The target is a DUF1871 domain-containing protein from Bacteroidota.

Target sequence: MNSIIEKINCILALWNPIGVPQEIAMDEYKDYGSELFKYIDNPDLLMNCLEDILINKLELEYDLTNEIHLQDLKDVRDNIIQVCKPK

Starting binder sequence: DEEDRARRREIRELLLLLIEELFKSPNFDEARRIMSRNKRRYSTNDLGDRLQDILRIAENNENLSESELERQLRFVRRFYRIVAKLAEFIRQQQ

This is the structural model for those sequences.
Amino acid sequence: MNSIIEKINCILALWNPIGVPQEIAMDEYKDYGSELFKYIDNPDLLMNCLEDILINKLELEYDLTNEIHLQDLKDVRDNIIQVCKPK
Amino acid sequence: DEEDRARRREIRELLLLLIEELFKSPNFDEARRIMSRNKRRYSTNDLGDRLQDILRIAENNENLSESELERQLRFVRRFYRIVAKLAEFIRQQQ
């Protein structure tokens, strides 16, 4: 369970939407994995959670109508779902 | 009203203080450069330019709403924290 949350946080740090130095990225994004894990079984709710993080927590210029932004976020969602699949 | 104007003044003064502290930070230019190099499409452009715009607005525009001032304050606080983390990381490397 905690290992899965750490994997989610690593995905967020590699994604690095703010663009912080990689040396501090794990620390910057460490607080979001547990919330994302709550929605792992519902991809639409997981998407909403990722959008909330971008817009309200990080206050970035995510545009719901921008297909490049949308696809980038869908890729992150799919990576999170993939690391949470049981083996 | 007077309570609302006092609140806005407090936020403006805090913005000015934090931005001045950022410009004095020895790691400000390095953090700015790294983040500009690594940013994704969601990020604002040059963070230093944004901070100067916020400074100009805070000094000259008494009509900004409390919510807009709070939004700018959250942005400045996030950048301040990032600069502090980078400074600590650099110190640990030595």
């Amino acid at each position: 369970m905690n290992s899965i949350i750490e994997k989610i946080n690593c995905i967020l740090a590699l994604w690095n939407p703010i663009g912080v130095p990689q040396e501090i990225a794990m620390d910057e994004y460490k607080d979001y994995g547990s919330e994302l894990f709550k929605y792992i079984d519902n991809p639409d709710l997981l998407m909403n959670c990722l959008e909330d993080i971008l817009i309200n927590k990080l206050e970035l210029e995510y545009d719901l109508t921008n297909e490049i932004h949308l696809q980038d976020l869908k890729d992150v969602r799919d990576n999170i779902i993939q690391v949470c699949k049981p083996k | 009203d007077e309570e609302d104007r006092a609140r806005r003044r407090e936020i403006r003064e805090l913005l000015l203080l934090l931005i001045e502290e950022l410009f004095k930070s020895p790691n400000f230019d390095e953090a700015r450069r790294i983040m500009s190099r690594n940013k994704r499409r969601y990020s604002t452009n040059d963070l230093g330019d944004r901070l100067q715009d916020i400074l100009r607005i805070a000094e000259n525009n008494e009509n900004l709403s409390e919510s807009e001032l709070e939004r700018q304050l959250r942005f400045v606080r996030r950048f301040y924290r990032i600069v502090a983390k980078l400074a600590e990381f650099i110190r640990q490397q030595q």

All structures and binding outcomes here are computed predictions, not measurements.

Problem: Is R41->P, in a binder loop, predicted to favour binding?

Solution: Yes, by a large margin. R41 only grazes target I68 and H69, whereas proline packs against both, and binder Y42 gains a hydrogen bond to target W15. The compact ring probably fits this patch and stiffens the loop. This candidate becomes the current lead.

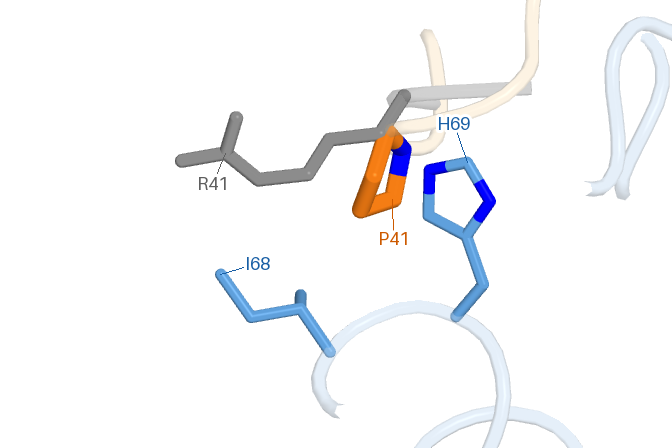
R41->P beside target I68 and H69, with the old side chain gray, the new one orange and target residues blue. Here and below, any dashes link polar atoms that lie close in one sampled model; only those that persist from model to model count as bonds in the text.

Problem: Would skipping R40->Y with I82->L mean missing a better predicted binder?

Solution: No, predicted binding declines sharply. In the current lead, loop residue R40 rests on target W15 and forms a salt bridge with D72, while binder I82, in helix 4, packs against target V20 and E28. The candidate has no reliable pose, so neither substitution can be singled out.

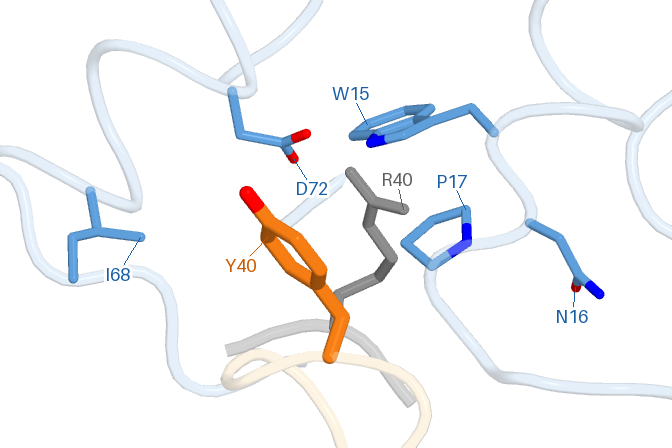
R40->Y near target W15, P17 and D72.

Problem: Could L47->Y with L86->I change the binder's modelled grip?

Solution: Yes, the modelled grip tightens. In helix 3, L47 has no lasting contact, but tyrosine hydrogen-bonds to the backbone of target I18. In helix 4, isoleucine covers target P21 as leucine does. Binder R50 also gains a hydrogen bond to the backbone of target E59. The new bonds may explain the gain, though the substitutions are not tested separately. Both enter the current lead.

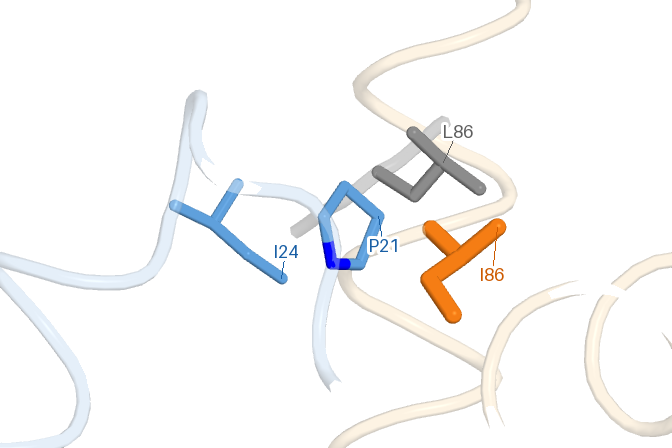
L86->I beside target P21 and I24.

Problem: Would ordering M35->F with D46->K give me a better predicted binder?

Solution: No, a much worse one is predicted. M35, in helix 2, lies against target G19 and V20, while phenylalanine merely brushes I18 and G19. Binder loop position 46 makes no stable contact either way. Binder Y42, S43 and Y47 each lose a hydrogen bond to the target backbone, suggesting a disturbed fit that either substitution could cause.

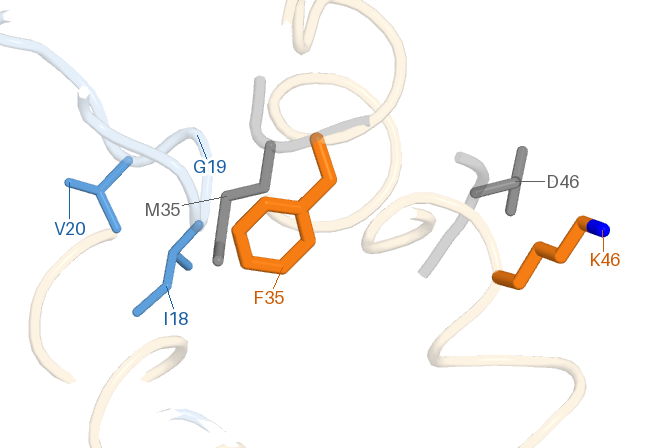
M35->F and D46->K, with target I18, G19 and V20.

Problem: Sort N27->P with R40->S by predicted effect: stronger binder, weaker binder or no change.

Solution: Weaker, in the model. Binder position 27, in helix 2, stays off the interface. Serine hydrogen-bonds to the backbone of target P17 but gives up arginine's contacts with W15 and its salt bridge to D72. That exchange may be costly, though proline could also distort the helix.

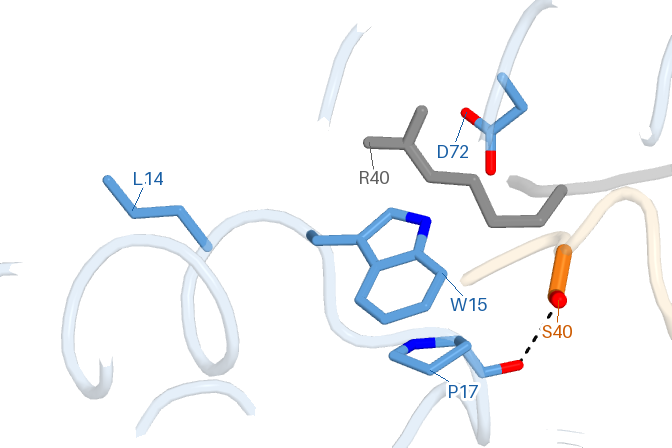
R40->S near target W15, P17 and D72.

Problem: Is the M35->Q version expected to outperform the current lead?

Solution: No, it is predicted to bind more poorly. Glutamine still meets target G19 but loses V20. Methionine's flexible, nonpolar chain probably suits that surface better than a polar amide.

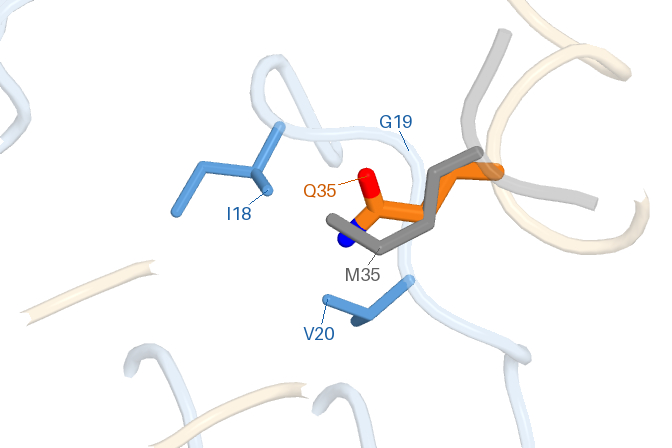
M35->Q beside target I18, G19 and V20.

Problem: Could you say whether R32->E favours predicted binding?

Solution: It is predicted to be about neutral. Neither side chain at this helix 2 position holds a target contact, which probably explains why reversing the charge matters so little. The current lead keeps R32.

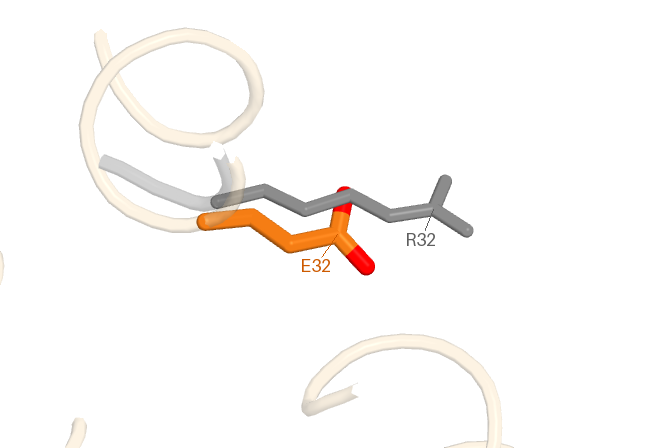
R32->E, with no target residue close enough to draw.

Problem: Would skipping R40->H with F75->L mean missing a better predicted binder?

Solution: No, predicted binding falls steeply. Histidine still packs on target W15 and P17, but a hydrogen bond replaces the salt bridge to D72. In helix 4, leucine loses most of phenylalanine's contact with target E59, and binder R71 and R78 also lose contacts with it. Either weakened site could be responsible.

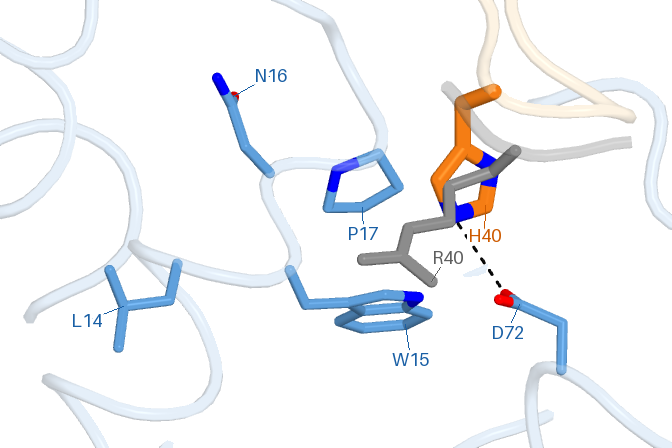
R40->H near target W15, P17 and D72.

Problem: Could P41->R with R71->N change the modelled grip?

Solution: Yes, the modelled grip loosens greatly. R41 leaves target I68 and H69 for W15, P17 and a salt bridge with D72, while binder R40 loses its hold on W15. In helix 4, the shorter N71 loses arginine's hydrogen bonds to the backbone of target I55 and L60. Both may hurt, and the earlier comparison at position 41 already favours proline.

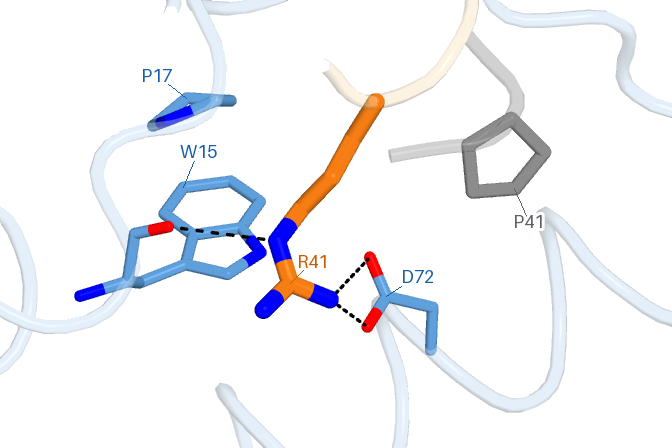
P41->R near target W15, P17 and D72, with the old binder laid onto the new pose.

Problem: Would ordering R74->P give me a better predicted binder?

Solution: No, a worse one is expected. R74 packs against target E59 and pairs with its charge. Proline does neither and may strain helix 4. Binder R50 picks up a salt bridge to E59, apparently without making up the loss.

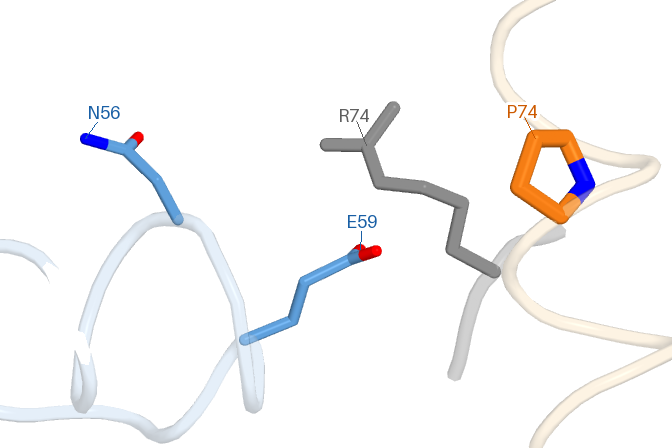
R74->P near target N56 and E59.

Problem: Sort I11->A with E30->A by predicted effect: stronger binder, weaker binder or no change.

Solution: Stronger, in the model. These positions, in binder helices 1 and 2, have no lasting target contact before or after, so contacts do not explain the gain. Both alanines join the current lead.

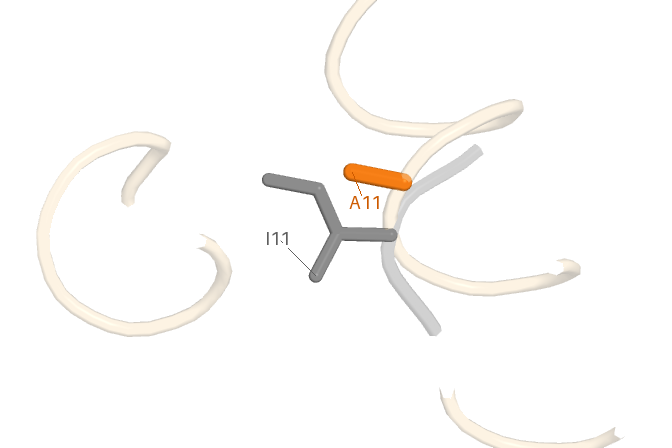
I11->A, with no target residue close enough to draw.

Problem: Is the K85->G version expected to outperform the current lead?

Solution: No, its predicted binding is far poorer. K85, in helix 4, lies against target I24 and forms salt bridges with D27 and E28. Glycine loses all of this, and binder R78 loses its salt bridge to target E59. The acidic patch seems to need a long, positive side chain, and glycine may also loosen the helix.

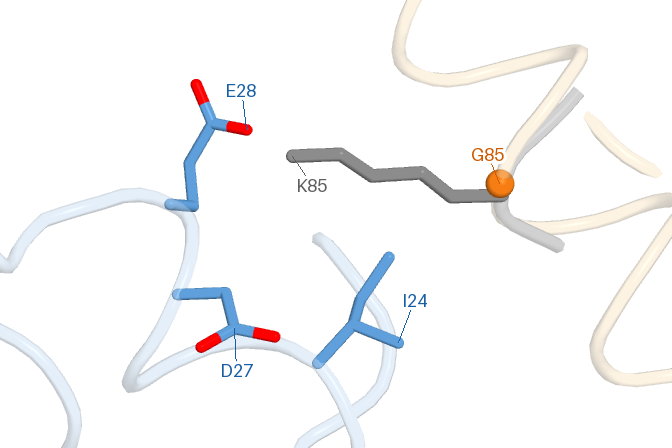
K85->G beside target I24, D27 and E28.

Problem: Are T44->A and F89->W together predicted to favour binding?

Solution: No, the prediction is unfavourable. In the binder loop, alanine drops threonine's faint contact with target L60. In helix 4, tryptophan keeps phenylalanine's contact with target E23 and adds P21. However, binder M35 loses target V20, and binder R78 loses its salt bridge to E59. The added packing does not yield a net gain, and the cause remains unclear.

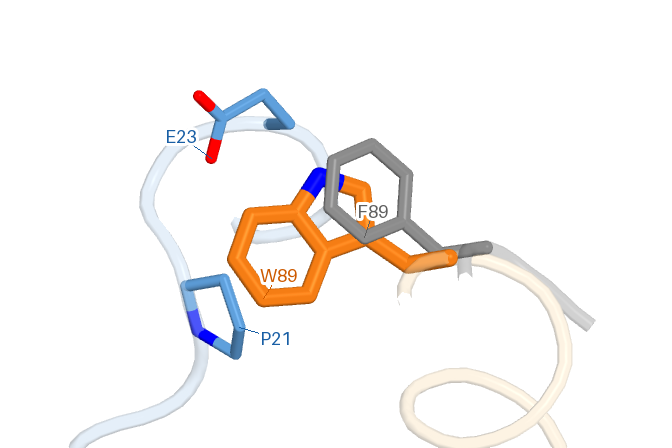
F89->W beside target P21 and E23.

Problem: Would skipping S67->A with K85->G mean missing a better predicted binder?

Solution: No, predicted binding drops heavily. Binder position 67, in helix 4, holds no target contact in either form. Glycine again gives up target I24, D27 and E28, and since it causes a large decline alone, it probably accounts for this one.

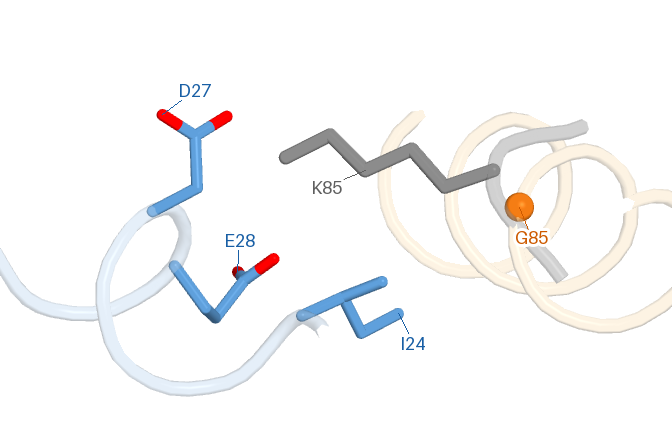
K85->G near target I24, D27 and E28.

Problem: Could P41->K change the modelled grip?

Solution: Yes, the modelled grip becomes much looser. Lysine gains a salt bridge with target D72 and contacts with P17, but abandons I68 and H69, while binder R40 loses target W15. Arginine does much the same, suggesting that a long, positive side chain here displaces its neighbour and unsettles the loop.

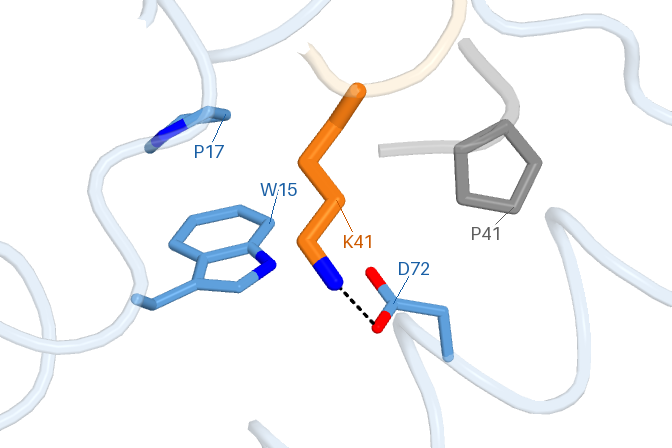
P41->K near target W15, P17 and D72, with the old binder laid onto the new pose.

Problem: Would ordering R74->S with R78->P give me a better predicted binder?

Solution: No, a far worse one is predicted. Both arginines form salt bridges from helix 4 to target E59, where S74 manages only a hydrogen bond. P78 also loses arginine's packing on target L58 and its hydrogen bond to the backbone of K57. Lost charge pairing and a kinked helix could both contribute.

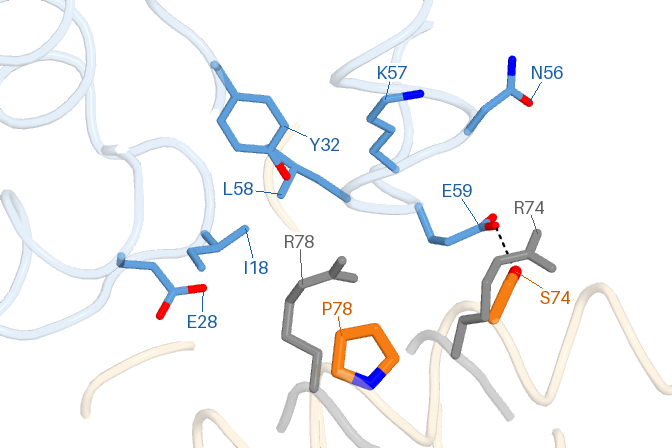
R74->S and R78->P near target K57, L58 and E59.

The best design carries I11->A, E30->A, R41->P, L47->Y and L86->I. It has a confidently modelled interface and is predicted to bind far better than the starting binder.

Final binder sequence: DEEDRARRREARELLLLLIEELFKSPNFDAARRIMSRNKRPYSTNDYGDRLQDILRIAENNENLSESELERQLRFVRRFYRIVAKIAEFIRQQQ

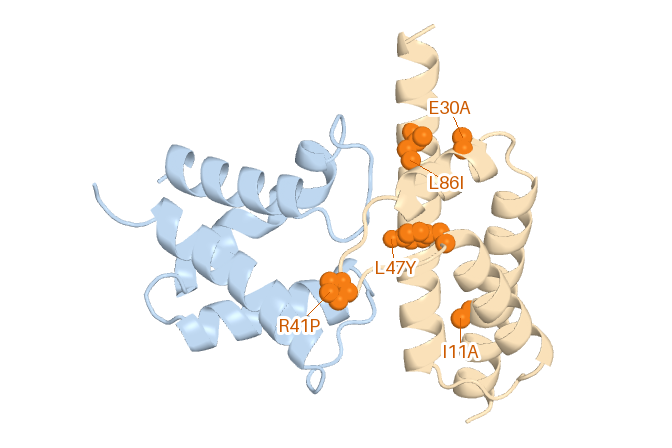
The final complex, with the target pale blue, the binder pale orange and side chains that differ from the start as orange spheres.

The predictions favour a binder loop with proline at 41, against target I68 and H69. Beside it, binder R40 spans target W15, P17 and D72, although its replacements are only tried in pairs. Binder Y42, never varied, packs among target W15, P17, L54, Y62 and H69 and hydrogen-bonds to W15 and D72.

Along helix 4, the predictions favour long, positive side chains: binder R71, R74 and R78 around target E59 and the nearby backbone, and K85 at target D27 and E28, supported by the unvaried R81. The target stretch from I18 to P21 takes nonpolar packing from binder I34, M35, I82 and I86, plus a backbone hydrogen bond from Y47.

The predictions argue against arginine or lysine at binder position 41, glutamine at 35, and proline or glycine in place of helix 4's charged contacts. A new salt bridge or a larger ring is not enough when established contacts are lost elsewhere.